Biochemist: The target is the short form salivary protein D7R5 of Anopheles gambiae: VSDCVRHVSESARNTVCDVRQYRVTKGVEADRYVQCFMTALGFADESGSIQRSNVLTALDAVETHDGVYTDAVDVCLSKAKKLPGTERSGSFFSCMLRTESAQNFRDAVELQELRVASKWPEGERFDRSKVQLMMRELNSQLRC

The starting design is a 63-residue minibinder: DDDDFMDEALNYYVDRYRELRAAARSGGAAAEEELRRFFERAIRFFRSQGLEEALRLFLRLIQ

Backbone model:
């Protein structure tokens, strides 16, 4: 994930921080960053196909409610699949942030980033405050 | 935009509902229960998103 900034020019570096702050961000560089980011989390493959089962597994790890996020995921998948592969991750990411499951999605993304970076103890239960504290450190390292 | 999201959600639920209804015509009690649960999920989703106009349209389109 940390090396995904290579897809964004220095003049568009604010795009990285906007995406990491979950601001809906349009553009080719935002799409490149989000595709790299989603692929590193295992939520997309290199062709841009969104990995439904992996996304749902990450949401299951943070969800304590009735599972409405499954519907949000399926609506957002339907929207994204109508786009070229390079735009699908950005579309899916932005779409999920517009749903009632946005907070669950942000939590899932952050926990998953910590897991793929080997910064989250195996088997430890999700704790939003702890995840958010650790994410501040990662974002600081990206000058966000 | 917001209109694009509403249209996509509506299309998704209408298409999926019609598929499940067709399956329920030839399926048993399990297929009918799946249709009923999906209908309740669709209603819950539209209400959770504040899409009351889309909900009313959904109900009209699946009649």
């Amino acid at each position: 994930v940390s090396d995904c900034v290579r897809h964004v020019s220095e003049s568009a570096r604010n795009t990285v921080c906007d995406v990491r702050q979950y601001r809906v961000t349009k553009g080719v560089e935002a799409d490149r960053y989000v595709q790299c980011f989603m692929t590193a989390l295992g939520f997309a493959d290199e062709s841009g196909s969104i990995q439904r089962s992996n996304v749902l597994t990450a949401l299951d790890a943070v969800e304590t409610h009735d599972g409405v996020y499954t519907d949000a995921v399926d609506v957002c998948l339907s929207k994204a699949k109508k786009l070229p592969g390079t735009e699908r991750s950005g579309s899916f990411f932005s779409c999920m942030l517009r749903t009632e499951s946005a907070q669950n999605f942000r939590d899932a993304v952050e926990l998953q980033e910590l897991r793929v970076a080997s910064k989250w103890p195996e088997g430890e239960r999700f704790d939003r405050s702890k995840v958010q504290l650790m994410m501040r450190e990662l974002n600081s390292q990206l000058r966000c | 935009d917001d209109d694009d999201f509403m249209d996509e959600a509506l299309n998704y639920y209408v298409d999926r509902y019609r598929e499940l209804r067709a399956a329920a015509r030839s399926g048993g009690a399990a297929a009918e229960e799946e249709l009923r649960r999906f209908f309740e999920r669709a209603i819950r989703f539209f209400r959770s998103q504040g899409l009351e106009e889309a909900l009313r349209l959904f109900l009209r389109l699946i009649q």

How does it sit on the target?

Structural biologist: It has no reliably predicted position. All structures and outcomes here are computed, not measured, with each effect judged by comparing modelled interfaces.

Biochemist: Call the best design so far the baseline. What do the binder replacements N11D in helix 1 and S48R in helix 2 do?

Structural biologist: Neither old residue has contacts we can assign. The variant comes out ahead in the prediction and becomes the baseline. Asp11 grazes the target's Lys82, and Arg48 rests against its Val68. Charge attraction and a longer side chain may both help, but their effects can't be separated.

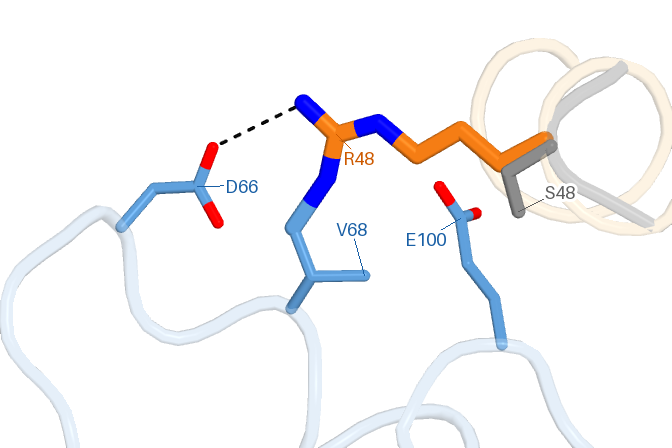
S48R near target Asp66, Val68 and Glu100, with the old side chain gray, the new one orange and target residues blue. The close-ups each come from a single predicted structure, whose polar contacts are dashed; the text follows the consensus of the predictions, so the two can differ.

Biochemist: What about A9M in helix 1?

Structural biologist: Ala9 just reaches the target's Val75. With methionine, predicted binding is weaker and the binder's placement becomes uncertain. There may be too little room for a long side chain, and alanine stays.

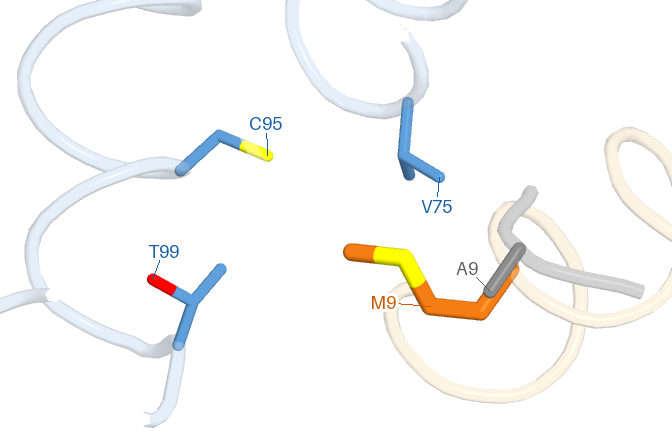
A9M beside target Val75, Cys95 and Thr99.

Biochemist: And Y13K with Q49D?

Structural biologist: Tyr13 in helix 1 lies against target Val75. Gln49 in helix 2 contacts target Thr99 and Glu100, hydrogen-bonding to the latter's backbone. Computed binding goes down, and no dependable pose remains. Either new charge could be a poor substitute, lysine against a nonpolar patch or the short aspartate against backbone.

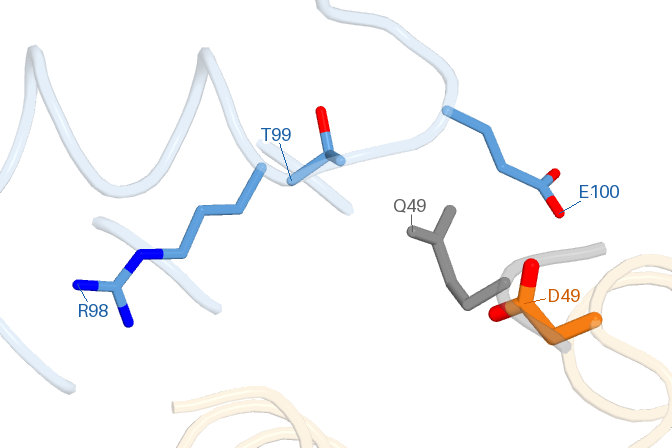
Q49D beside target Arg98, Thr99 and Glu100.

Biochemist: What does D1K do at the binder's N-terminus?

Structural biologist: Asp1 forms a salt bridge with target Lys26. Predicted binding is about the same after the charge reversal, so the baseline stands. The variant's pose is uncertain, but the outcome suggests that this bridge adds little here.

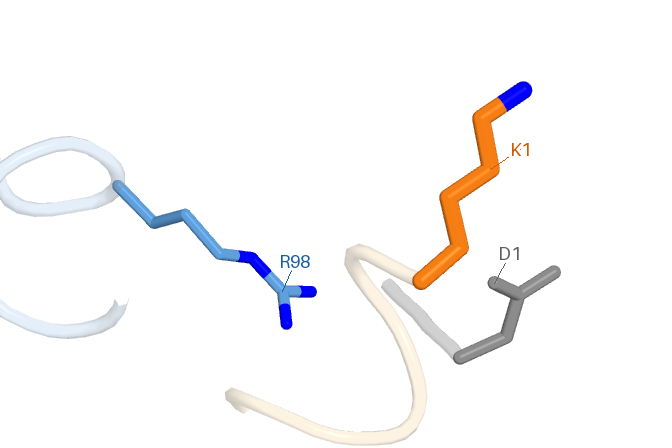
D1K near target Arg98, with the old binder laid onto the new pose.

Biochemist: How about S26A in helix 1 with L35S in helix 2?

Structural biologist: Neither old residue keeps contact with the target. Computed binding is essentially unchanged, and neither replacement is kept. The variant can't be placed reliably, so contacts offer no further explanation.

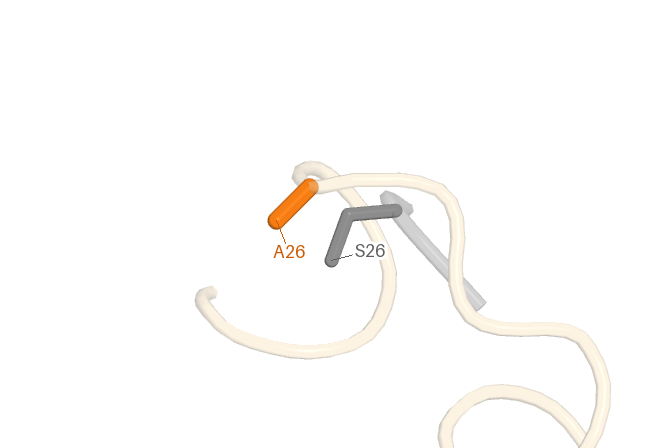
S26A, with no target residue close enough to draw.

Biochemist: What happens with D2S and Q49N?

Structural biologist: Asp2, at the start of helix 1, brushes target Arg98, while Gln49 meets target Thr99 and Glu100. The prediction is level with the baseline, which stays. Asn49 keeps the hydrogen bond to the Glu100 backbone, so a shorter amide seems sufficient. Binder Asp4 and Arg48 gain salt bridges to target Lys79 and Glu100 respectively, while Asp1 loses its bridge, perhaps an even trade.

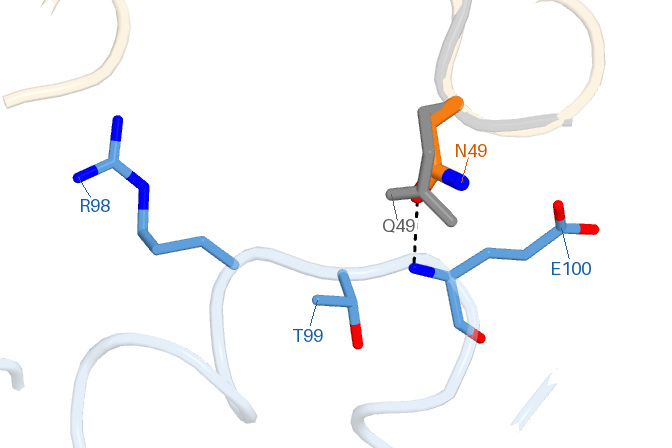
Q49N beside target Arg98, Thr99 and Glu100.

Biochemist: And D1S together with D2S?

Structural biologist: These aspartates supply the bridge to target Lys26 and the light contact with target Arg98. Predicted binding hardly moves, and the baseline holds. The pose is unresolved, though neither charge appears essential at this stage.

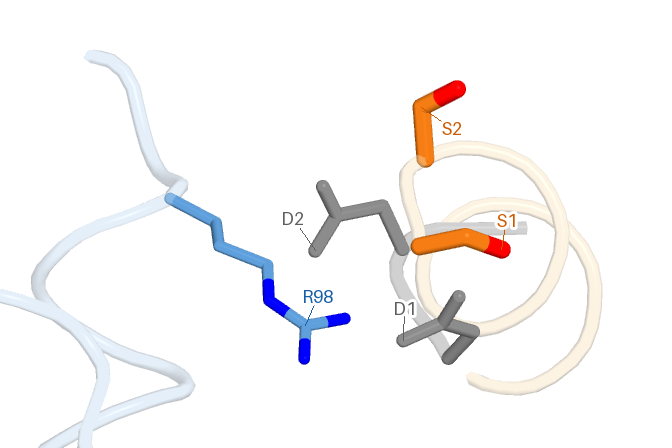
D1S and D2S near target Arg98, with the old binder laid onto the new pose.

Biochemist: What about I43P with Q49N, both in helix 2?

Structural biologist: Ile43 has no lasting target contact, and Gln49 bonds to the backbone of target Glu100. This variant comes out far ahead in the prediction, and both replacements carry forward. Asn49 retains that bond, while Pro43 stays off the target. Binder Phe5 now leans on target Arg98, and Tyr13 gains packing and a hydrogen bond with target Asp71. Proline often bends or breaks helices and might reseat the binder, but no variant tests it alone.

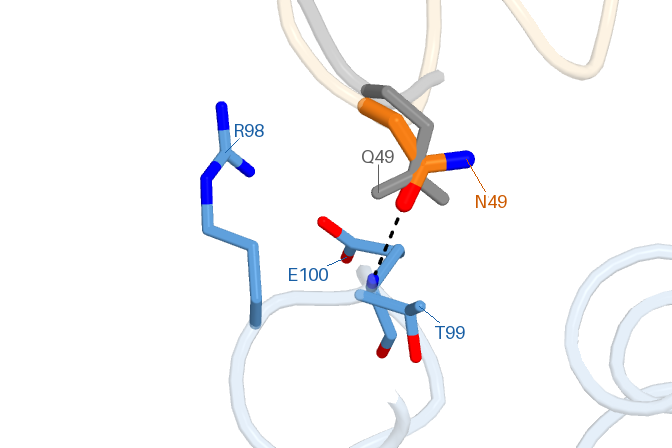
Q49N with target Arg98, Thr99 and Glu100.

Biochemist: How does F5N with N49E fare?

Structural biologist: Phe5 in helix 1 sits against target Cys95, Arg98 and Thr99, and Asn49 holds the backbone of target Glu100. Predicted binding is far weaker, with no trustworthy pose. Losing the ring's broad surface, the amide's hydrogen-bond donor or both could account for it.

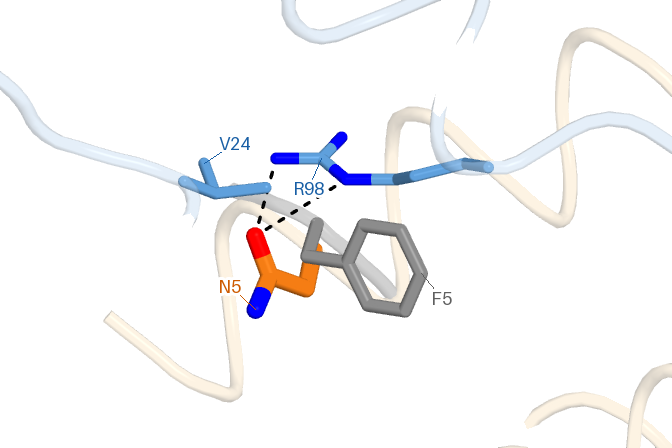
F5N near target Val24 and Arg98, with the old binder laid onto the new pose.

Biochemist: And D4L in helix 1?

Structural biologist: Asp4 only skims target Lys79. Computed binding goes down sharply, and the binder has no settled placement. So faint a contact doesn't explain the size of the drop, although a negative charge may matter near that lysine.

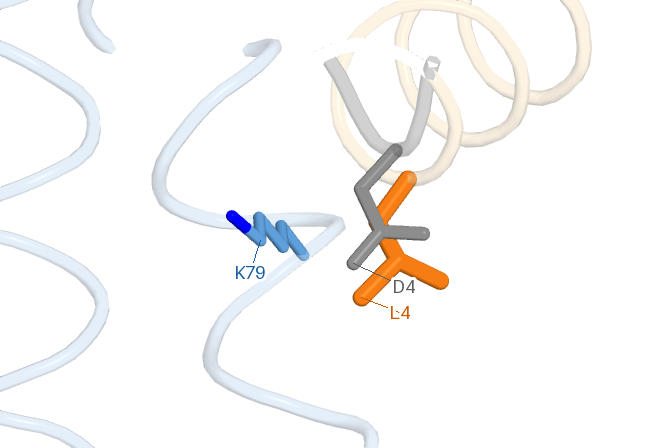
D4L beside target Lys79.

Biochemist: What do D2S and F5L do together?

Structural biologist: In this baseline Asp2 forms a salt bridge with target Arg98, and Phe5 covers target Cys95, Arg98 and Thr99. The variant is expected to be a weaker binder. Leu5 keeps only Thr99, and Ser2 makes a backbone hydrogen bond to target Lys79. Binder Asp3 takes over the Arg98 bridge, but Glu8 and Arg48 lose some packing. Leucine may cover this patch less well, though either replacement could be responsible.

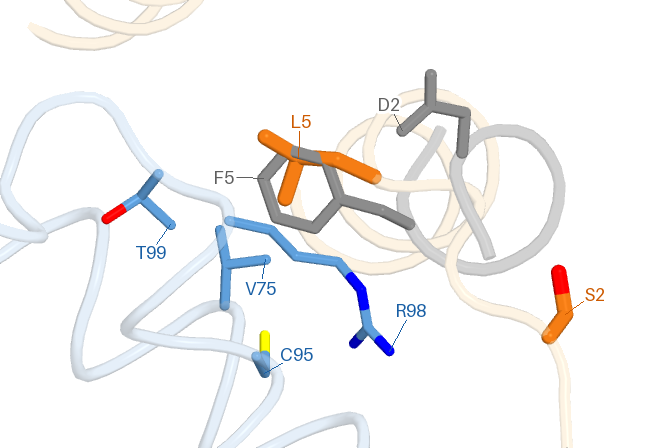
F5L and D2S with target Val75, Cys95, Arg98 and Thr99.

Biochemist: What about F38L in helix 2?

Structural biologist: Phe38 makes no consistent contact with the target. Predicted binding is stronger, so Leu38 joins the baseline. It also stays off the target, but binder Tyr12 and Tyr13 gain packing on target Ser78 and Val75 respectively, and Arg44 bridges to target Asp71. Tyr13 loses its packing on Asp71, as does Arg48 on target Val68. The effect is probably indirect, through how the helices settle together.

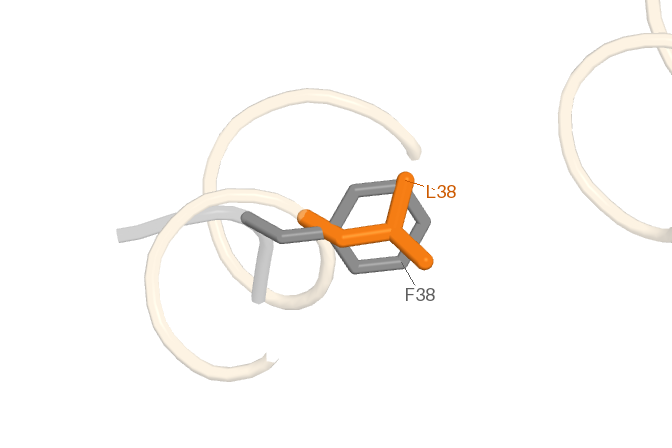
F38L, with no target residue near enough to draw.

Biochemist: And D1S with E8D?

Structural biologist: Asp1 now makes a backbone hydrogen bond to target Arg98. Glu8 in helix 1 lies along target Lys79 and Lys82, forming a salt bridge with Lys82. The pair comes out behind in the prediction. Ser1 keeps the backbone bond, while Asp8 engages only Lys79. Binder Tyr13, Arg44 and Arg48 each lose a contact, though Arg48 regains target Val68, so the cost may be spread across the interface.

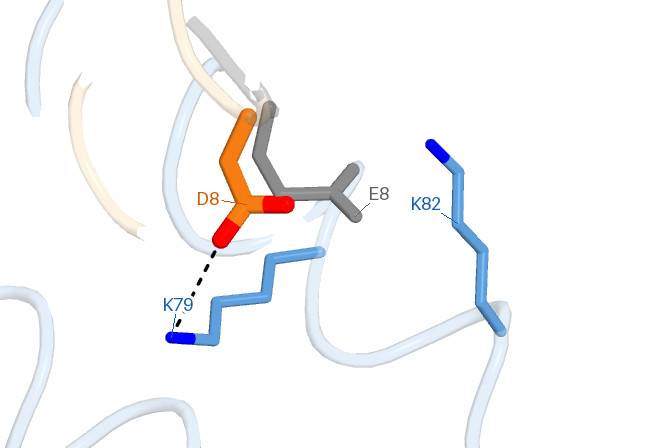
E8D beside target Lys79 and Lys82.

Biochemist: How about D4E with Q63A?

Structural biologist: Asp4 here bridges to target Lys79, and the binder's terminal Gln63 has no steady partner. Computed binding stays about level, and neither replacement is adopted. Glu4 keeps the bridge and adds packing on Lys79, Ala63 remains uninvolved, and other contacts come and go. Either acid seems acceptable in this setting.

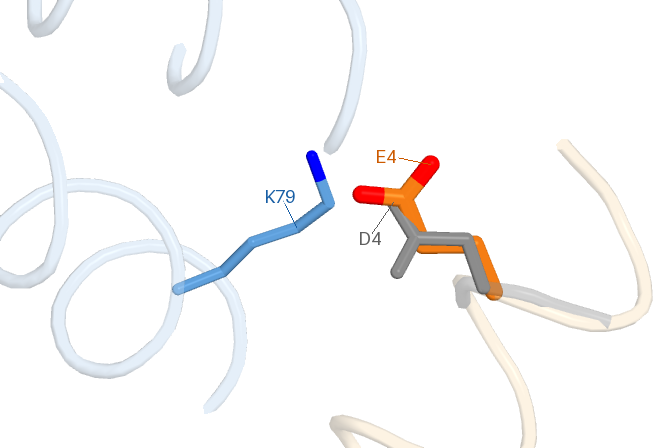
D4E beside target Lys79.

Biochemist: What happens with Y12R and F45T?

Structural biologist: Tyr12 in helix 1 rests on target Asp74, Val75 and Ser78, and Phe45 in helix 2 on target Asp71, Ala72 and Val75. The variant falls far behind in the prediction and lacks a clear pose. Removing both rings probably strips much of the cover from Val75, though their separate shares are unknown.

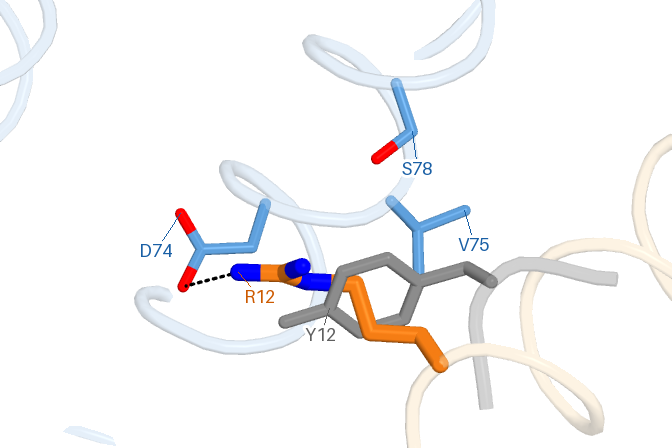
Y12R beside target Asp74, Val75 and Ser78.

Biochemist: And E8D with Y13F?

Structural biologist: Glu8 contacts target Lys79 and Lys82, while Tyr13 touches target Val75 and hydrogen-bonds to target Asp71. Computed binding goes up, making this the baseline. Asp8 bridges to both lysines, and Phe13 lies against Asp71 and Val75, although binder Arg44 loses its bridge. The tyrosine hydroxyl seems dispensable. Since E8D also appears in a variant that falls behind, aspartate can't simply be credited.

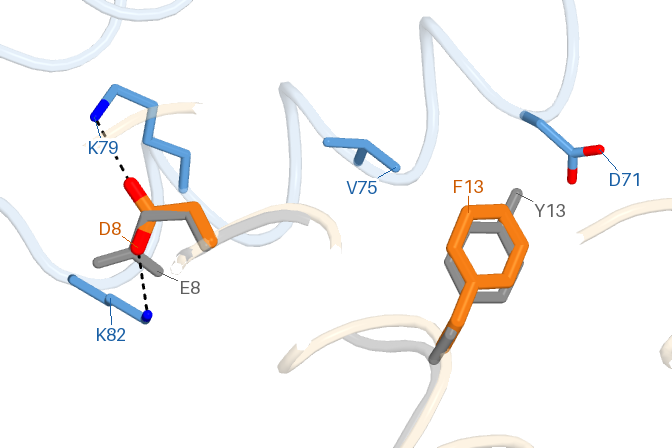
E8D and Y13F with target Asp71, Val75, Lys79 and Lys82.

Biochemist: What about Y12R with N49Y?

Structural biologist: Tyr12 still covers target Asp74, Val75 and Ser78, and Asn49 hydrogen-bonds with target Arg98 and Glu100. This is expected to be a much weaker binder, and its position is undefined. Arginine may replace the ring poorly, and tyrosine may be too bulky beside the target's loop.

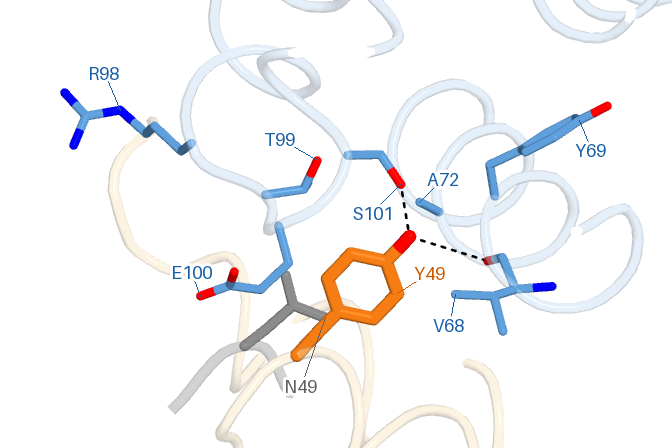
N49Y among target Val68, Tyr69, Ala72, Arg98, Thr99, Glu100 and Ser101.

Biochemist: And D2S with D4E?

Structural biologist: Asp2 bridges to target Arg98, and Asp4 lightly contacts target Lys79. Predicted binding is weaker. Glu4 gains a bridge to Lys79, but Ser2 only grazes Arg98. Binder Asp1 loses its bridge to target Lys26, and Asp8 and Asp11 lose theirs to target Lys82. Those losses likely outweigh the gain.

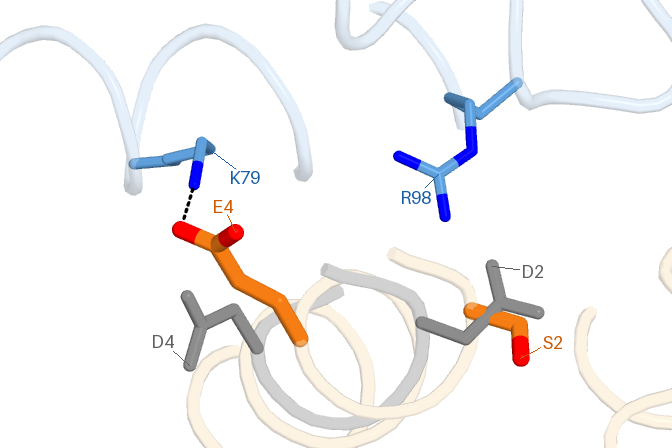
D2S and D4E with target Lys79 and Arg98.

Biochemist: Which design is best overall?

Structural biologist: The one carrying E8D, N11D, Y13F, F38L, I43P, S48R and Q49N. It comes out far ahead of the start in the prediction, with a confidently modelled interface: DDDDFMDDALDYFVDRYRELRAAARSGGAAAEEELRRLFERAPRFFRRNGLEEALRLFLRLIQ

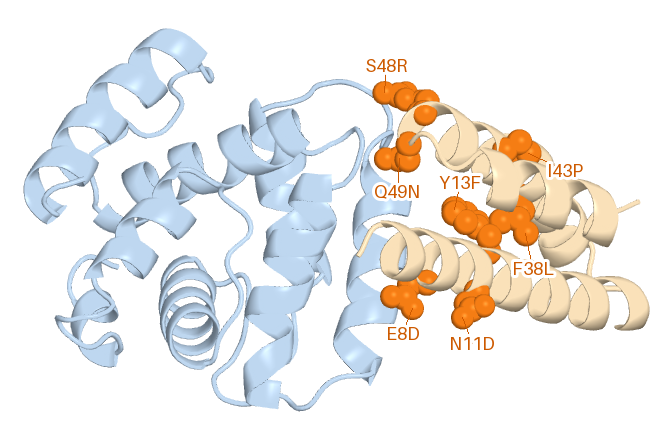
The final complex, with the target pale blue, the binder pale orange and side chains that differ from the start as orange spheres.

Biochemist: So what does this target want from a binder?

Structural biologist: The predictions favor an aromatic cluster, binder Tyr12, Phe13 and Phe45, around target Val75, with a small Ala9 alongside and Phe5 against target Cys95, Arg98 and Thr99. They favor acids along the binder's N-terminal stretch, where Asp1 pairs with target Lys26, Asp2 with target Arg98, Asp8 with target Lys79 and Lys82, and Asp11 with that same Lys82. On helix 2, Arg41 pairs with target Asp71, Arg48 lies on target Val68 and Glu100, and an amide at position 49 suits the Glu100 backbone. Leu38, and possibly Pro43, seem to help indirectly.

They disfavor methionine at binder position 9 and leucine in place of the acid at 4. They also argue against removing the rings at 5, 12, 13 and 45, or putting an acid or a bulky ring at 49, though those cautions rest on paired replacements.